Researcher: The target is a KTSC domain-containing protein, possibly just one domain of it, and the binder is a nanobody.

The target sequence: MQRYANRSGHSGVVAYELGADSITVKFTGGDRYLYDTDTTGADHIARMRELAREGQGLSTYISQHVRDRYARKLD

The starting nanobody: QLQLVESGGGLVQAGGSLRLSCTASGSTKVMGWFRQGPGKEREFVAVINLEKGKIYYVDSVKGRFTISRDNAKNTLYLQMNSLKSEDTAVYYCAALTSSEPFLMYWGKGTRVTVSS

Predicted starting complex, target first:
């Protein structure tokens, strides 16, 4: 997984992995969530991948716009 | 809105010990400690995932720091032994709740100063 820059210093996101049309997000404490276009929606995936690469705003975006629409909770 | 209140910071000589406490106002899924040293970015120190029963530490504190929790009091502890000057920082309690598992809550911090 790639480290999330966490430019704000206050995000709970630790790392992410970009798939073809997906993103996996790892949070503080080790929980990982897979988001894909089928479950989450292509527009959200595109935005989340953008925010992940920027290192800012990803957790806020998930909380406000994506919420619990992940494909799988991994471990 | 979850509130986190830290205590136990202070001035201590190198080689000494401190115990930090953090009391949460409600139920938490993950609780942990971060720190920010002078001129540095905030960094992860230790975390407990209460759902998985797993504990993680940053390598520089392994063997010296111990995280624990009193579930009845909703209180997280950090026992810090063999303190070094590089441990000087403001220590922040952090948590994730089950109802908002994607937003991290933060305490105001407690200062730890390790003198040589």
């Amino acid at each position: 997984m790639q480290r999330y820059a966490n430019r704000s210093g206050h995000s709970g996101v630790v790392a992410y992995e970009l798939g073809a049309d997906s993103i996996t997000v790892k949070f503080t404490g080790g929980d990982r969530y897979l988001y894909d276009t089928d479950t989450t929606g292509a527009d959200h995936i595109a935005r989340m991948r953008e925010l992940a690469r920027e290192g800012q705003g990803l957790s806020t975006y998930i909380s406000q716009h994506v919420r619990d629409r992940y494909a799988r909770k991994l471990d | 809105q979850l509130q986190l209140v830290e205590s136990g910071g202070g001035l201590v000589q190198a080689g000494g010990s401190l115990r930090l406490s953090c009391t949460a106002s409600g139920s938490t899924k993950v609780m942990g400690w971060f720190r920010q040293g002078p001129g540095k970015e905030r960094e992860f120190v230790a975390v407990i995932n209460l759902e998985k029963g797993k504990i993680y530490y940053v390598d520089s504190v392994k063997g010296r720091f111990t995280i624990s929790r009193d579930n009845a009091k909703n209180t997280l502890y950090l026992q810090m032994n063999s303190l070094k000057s590089e441990d000087t920082a403001v220590y922040y309690c952090a948590a994730l709740t089950s109802s908002e598992p994607f937003l991290m809550y933060w305490g105001k911090g407690t200062r730890v100063t390790v003198s040589s």

What is the site like?

Modeller: Every structure and binding effect here is inferred by computation, not observed. Numbering is sequential along each chain, with no antibody scheme. The site includes the target's loop from Gly9 to Gly12, the strands and turn from Phe27 to Tyr33, a helix bearing Ile62 and Ser63, and charged residues including Arg67, Lys73 and Asp75.

At the start, the binder's Val30, Phe34 and Val47 cover target Thr28 and Gly29, while its Lys29, Asn49 and Lys52 engage target Asp31.

Researcher: The first variant changes the binder's Leu96 to Ile and Phe102 to Tyr. How does it fare?

Modeller: It is a predicted gain and becomes the working design. Leu96 only grazes the target, whereas Ile96 rests against target Thr28. Tyr102 keeps the old ring's contacts with target Phe27 and Ile62, but trades Tyr33 and Tyr70 for Ser63 and Arg67, polar neighbours that may suit its hydroxyl. Binder Arg42 also picks up target His10, and binder Pro101 meets target Tyr33. Neither substitution can be credited alone.

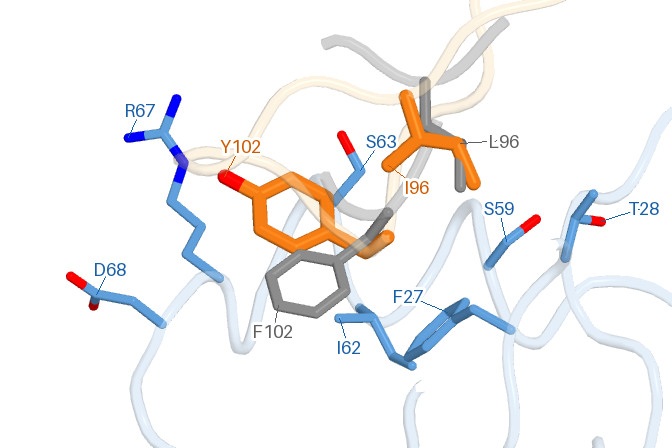
Phe102 to Tyr and Leu96 to Ile, with old side chains gray, new ones orange, and target residues including Phe27, Thr28 and Arg67 blue. Here and below, any dashes link polar atoms that lie close in one sampled model; the description keeps to bonds found in a majority of the models.

Researcher: What about Val47 to Ser with Ile96 to Leu?

Modeller: Predicted affinity is lower, so both are dropped. Leu96 still touches target Thr28, but Ser47 only brushes target Gly29, which valine packs against. Binder Tyr56 gains contact with that glycine, while the binder loses Asn49's hydrogen bond to target Asp31 and Lys52's salt bridge to target Asp75. Thinner packing over the turn may contribute.

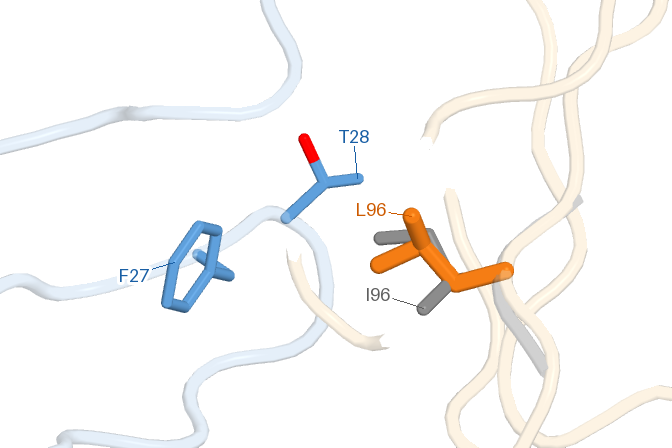
Ile96 to Leu beside target Phe27 and Thr28.

Researcher: And Val30 to Phe?

Modeller: The calculation strongly disfavors it. Val30 lies against target Thr28 and Gly29, where a bulky ring may not fit. The variant has no reliable placement, so crowding remains an inference.

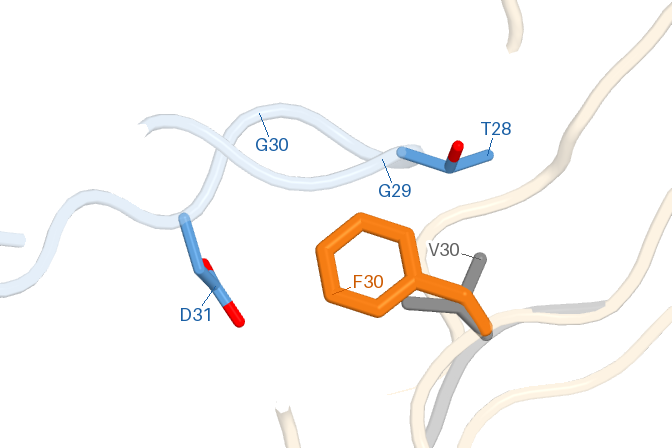
Val30 to Phe, laid onto the earlier design's pose, near target Thr28 through Asp31.

Researcher: What does Met104 to Tyr do?

Modeller: It brings a large predicted loss. The flexible methionine fits against target Gly12 and Thr28, and a rigid ring may be too broad there. The modelled complex is too uncertain to show where tyrosine goes.

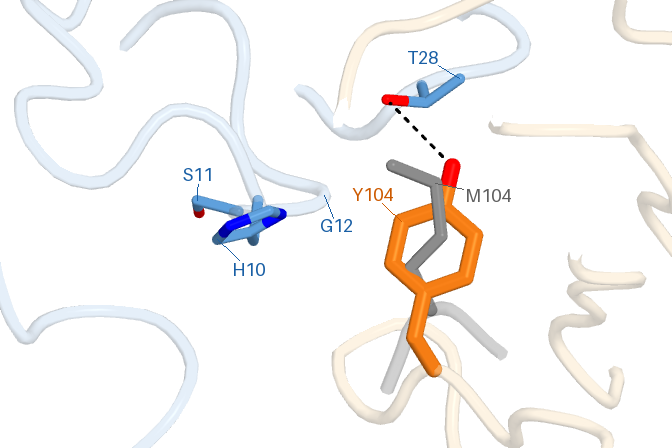
Met104 to Tyr with target His10, Ser11, Gly12 and Thr28.

Researcher: How about Pro101 to Phe with Met104 to Glu?

Modeller: That pair is expected to hurt badly. Pro101 touches target Phe27 and Tyr33. In a shifted pose, Phe101 keeps Phe27, reaches the target helix and makes backbone hydrogen bonds to target Gly12 and Ser59. Glu104, however, holds none of methionine's contacts, and binder Lys29 lets go of target Asp31 and Tyr33. New contacts, including a salt bridge from binder Glu41 to target Arg7, apparently do not compensate.

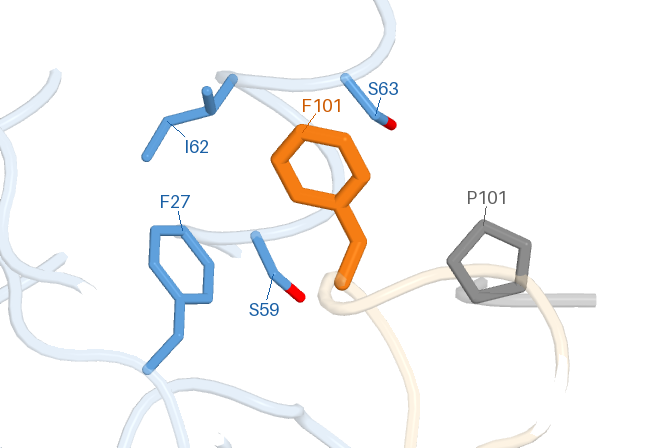
Pro101 to Phe, with the old binder laid onto the new pose, near target Phe27, Ser59, Ile62 and Ser63.

Researcher: And Tyr102 to Asn with Met104 to Asn?

Modeller: Predicted affinity is much lower, and no dependable binding arrangement emerges. Short, polar amides probably cannot replace the ring against target Phe27 and Ile62 or the methionine against target Gly12 and Thr28, though their separate effects are unknown.

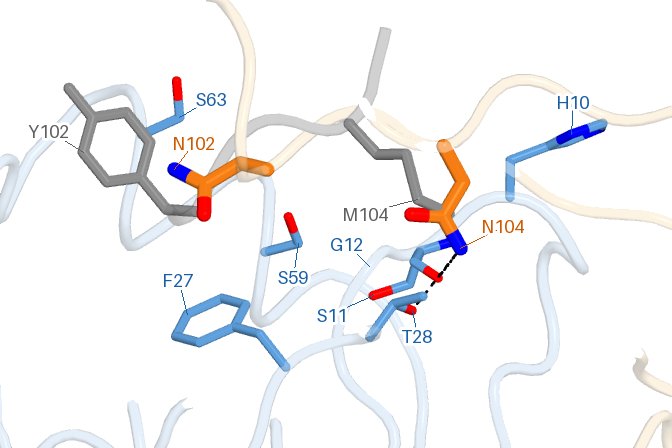
Tyr102 to Asn and Met104 to Asn near target Gly12, Phe27, Thr28 and Ser63.

Researcher: What happens with Asn49 to Asp and Glu51 to Arg?

Modeller: There is a large predicted loss, with the binder's position left unresolved. Asn49 hydrogen-bonds to the target's Gly29 backbone and Asp31. Glu51, although near that same acid, forms a salt bridge with target Lys73. The substitutions could put acid beside acid at 49 and base beside base at 51.

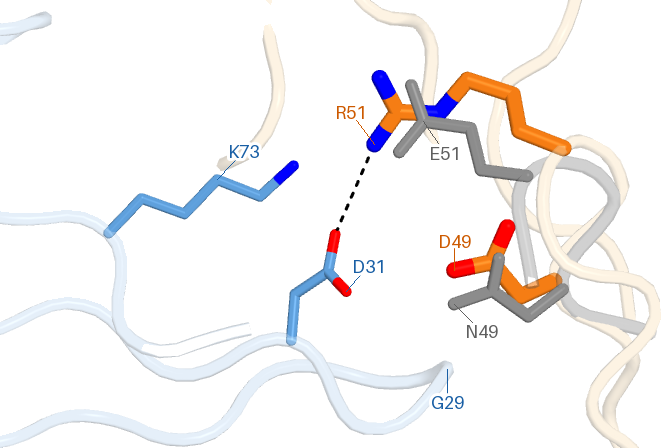
Asn49 to Asp and Glu51 to Arg with target Gly29, Asp31 and Lys73.

Researcher: How does Tyr102 to His compare?

Modeller: It is strongly disfavored by the calculation, which gives no trustworthy new contacts. Histidine is aromatic, but smaller and more polar, so it may not span the target surface from Phe27 to Arg67 as tyrosine does.

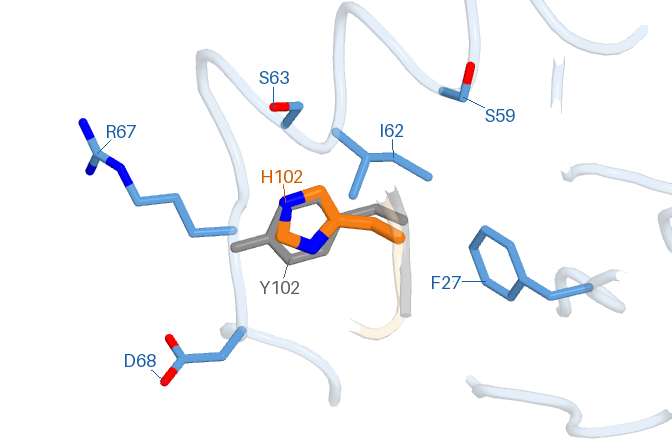
Tyr102 to His near target Phe27, Ile62, Ser63 and Arg67.

Researcher: And Val30 to Gln with Tyr102 to Gln?

Modeller: Together they are expected to hurt greatly. Flexible, polar chains replace the compact valine on the target's turn and the ring against its helix. Both patches could lose packing, but the variant cannot be placed well enough to tell.

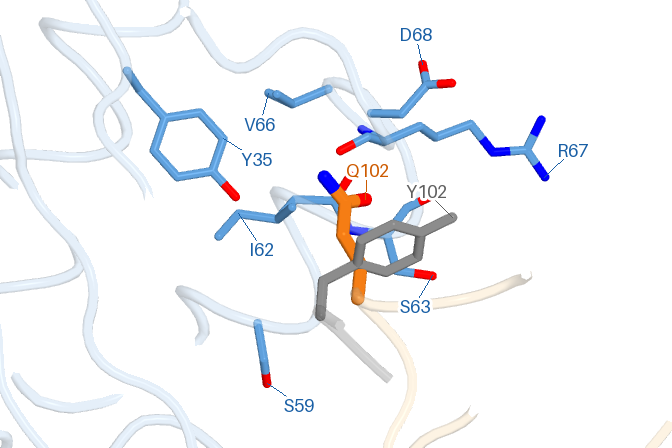
Tyr102 to Gln, laid onto the earlier design's pose, near target Ile62, Ser63 and Arg67.

Researcher: What about Val47 to Tyr with Lys52 to Glu?

Modeller: Predicted affinity is far lower. Tyr47 keeps valine's contact with target Gly29. Lys52, however, forms salt bridges with target Asp31 and Asp75, and Glu52 loses both while bringing negative charge near Asp31. Hydrogen bonds from binder Lys29 and Asn49 also disappear. Repulsion is a plausible cause, though the bulkier residue at 47 may share responsibility.

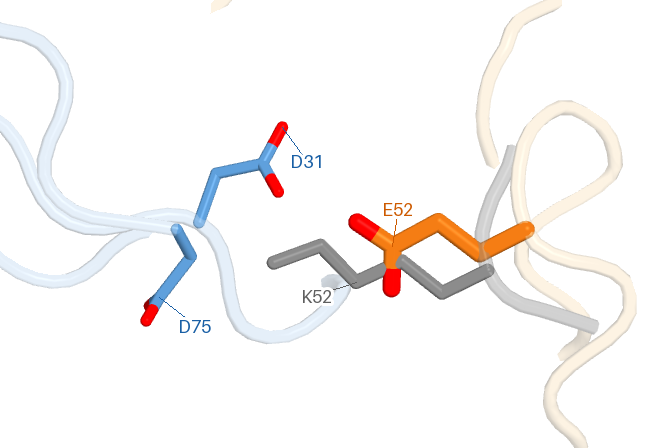
Lys52 to Glu beside target Asp31 and Asp75.

Researcher: And Leu103 to Glu with Met104 to Tyr?

Modeller: That is a large predicted loss, without a credible model of the complex. Leu103 has no consistent hold on the target, unlike Met104. Tyr104 is already strongly disfavored alone, so this says little about Glu103.

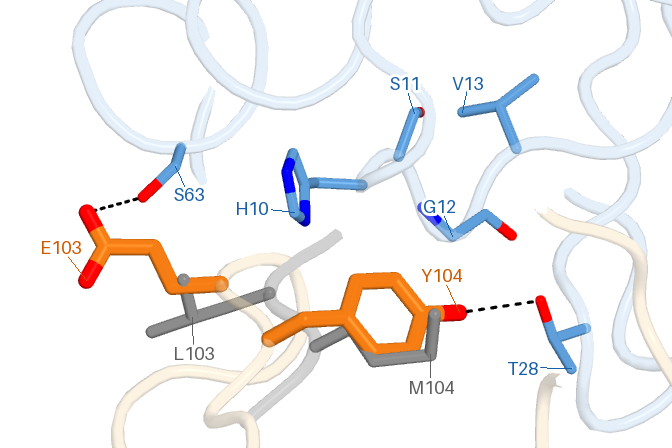
Met104 to Tyr and Leu103 to Glu near target Gly12, Thr28 and Ser63.

Researcher: What does Tyr102 to Val do?

Modeller: The calculation heavily disfavors it. Valine still touches target Phe27, Ile62 and Ser63, but no longer reaches Arg67. Being hydrophobic seems insufficient here without a ring's length and broad face.

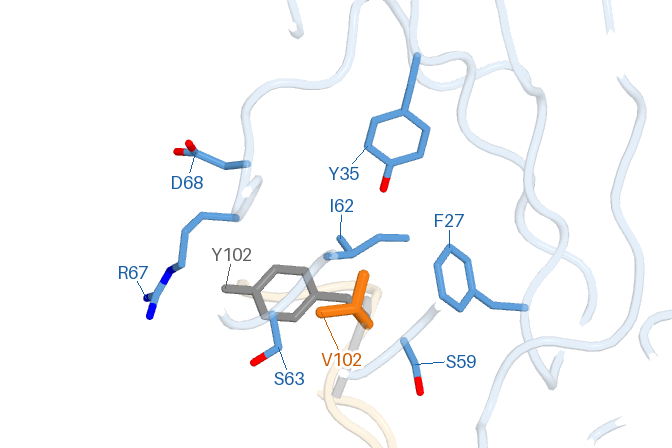
Tyr102 to Val with target Phe27, Ile62, Ser63 and Arg67.

Researcher: How about Ile96 to Arg?

Modeller: It is expected to help, and Arg96 joins the working design. Arginine keeps isoleucine's packing against target Thr28, adds target Phe27, hydrogen-bonds to the Thr28 backbone and forms a salt bridge with target Asp31. Its hydrocarbon stem and charged tip appear to suit this mixed surface. Binder Asn49 and Lys52 give up their hydrogen bond and salt bridge to Asp31, and binder Glu51 is no longer close to that acid.

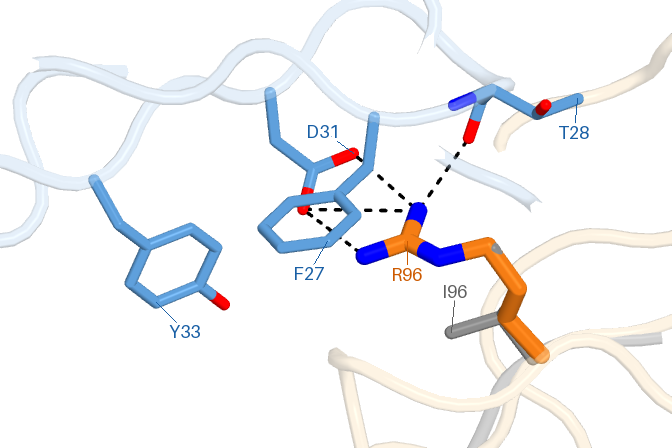
Ile96 to Arg beside target Phe27, Thr28, Asp31 and Tyr33.

Researcher: From there, what does Tyr102 to Ser do?

Modeller: Predicted affinity is much lower. Serine retains contact with target Phe27 and Ile62 but loses Ser63 and Arg67. Like valine, it probably fills too little of the space.

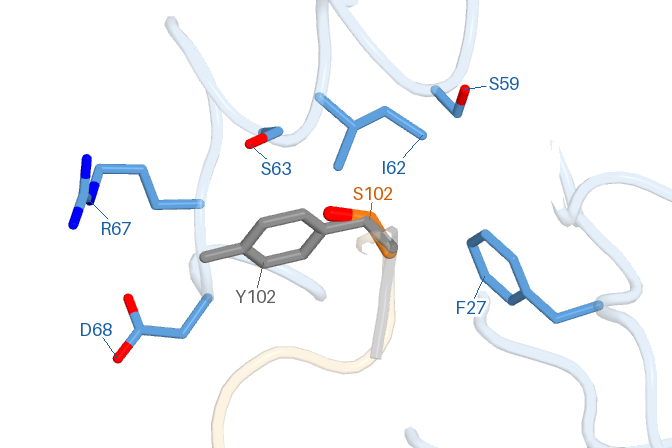
Tyr102 to Ser near target Phe27, Ile62, Ser63 and Arg67.

Researcher: And Leu103 to Thr?

Modeller: The prediction is essentially unchanged, and the working design keeps leucine. Either side chain merely skims target Ser63, which may explain the indifference.

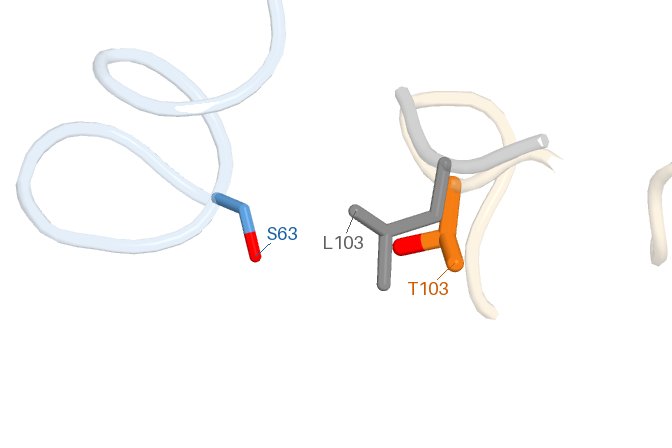
Leu103 to Thr beside target Ser63.

Researcher: What about Tyr56 to Pro with Met104 to Leu?

Modeller: The calculation favors this pair, and both are carried forward. Tyr56 only grazes target Gly29, and proline makes no lasting contact. Leu104 rests against target Gly12 and Thr28, as methionine does. Binder Asn49 regains its hydrogen bond to target Asp31, though binder Glu51 is near that acid again. Binder Lys52 trades packing on target Asp75 for Gly30, and binder Lys29 loses its hydrogen bond to target Tyr33. These mixed changes neither clearly explain the gain nor assign it to one substitution.

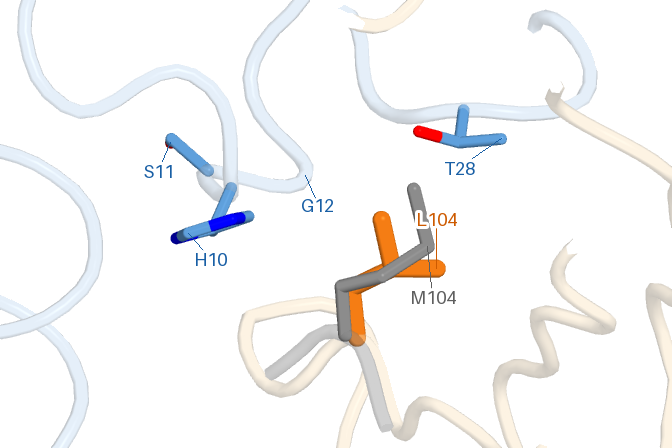
Met104 to Leu with target His10, Ser11, Gly12 and Thr28.

Researcher: Which variant ranks highest overall?

Modeller: The one carrying Tyr56 to Pro, Leu96 to Arg, Phe102 to Tyr and Met104 to Leu. Its predicted affinity is far higher than the start's, and its interface is confidently modelled, including a hydrogen bond from binder Tyr102 to target Arg67.

Its sequence: QLQLVESGGGLVQAGGSLRLSCTASGSTKVMGWFRQGPGKEREFVAVINLEKGKIPYVDSVKGRFTISRDNAKNTLYLQMNSLKSEDTAVYYCAARTSSEPYLLYWGKGTRVTVSS

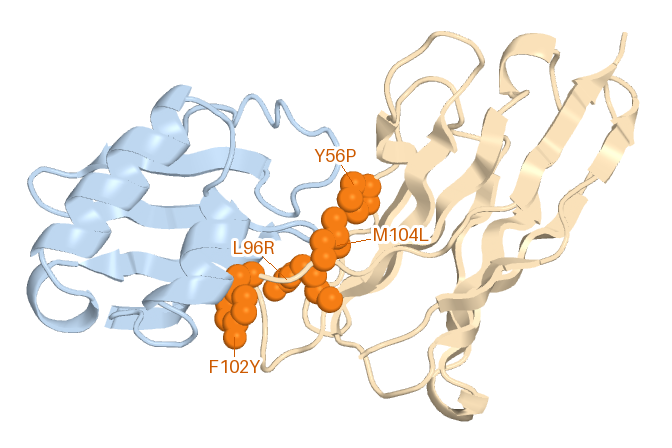
The whole final complex, with the target pale blue, the binder pale orange and side chains that differ from the start as orange spheres.

Researcher: So what does this target want from a binder?

Modeller: The predictions favor a large aromatic side chain at binder position 102, with tyrosine reaching from target Phe27 and Ile62 to Arg67. At 96 they favor arginine, which combines packing with a salt bridge to target Asp31. At 104 they favor a nonaromatic hydrophobic residue, leucine or methionine, against target Gly12 and Thr28.

The best-ranked binders also keep compact valines at 30 and 47 over the target's turn, Lys29, Asn49 and Lys52 around target Asp31, Glu51 opposite target Lys73, and Trp106 on target His10, though most of these are not varied alone. Binder position 103 accepts leucine or threonine.

The calculations argue against histidine, valine or serine at 102, and against bulky rings at 30 or 104. Less certainly, because those substitutions come in pairs, they disfavor small polar or acidic residues at 104 and added negative charge near target Asp31.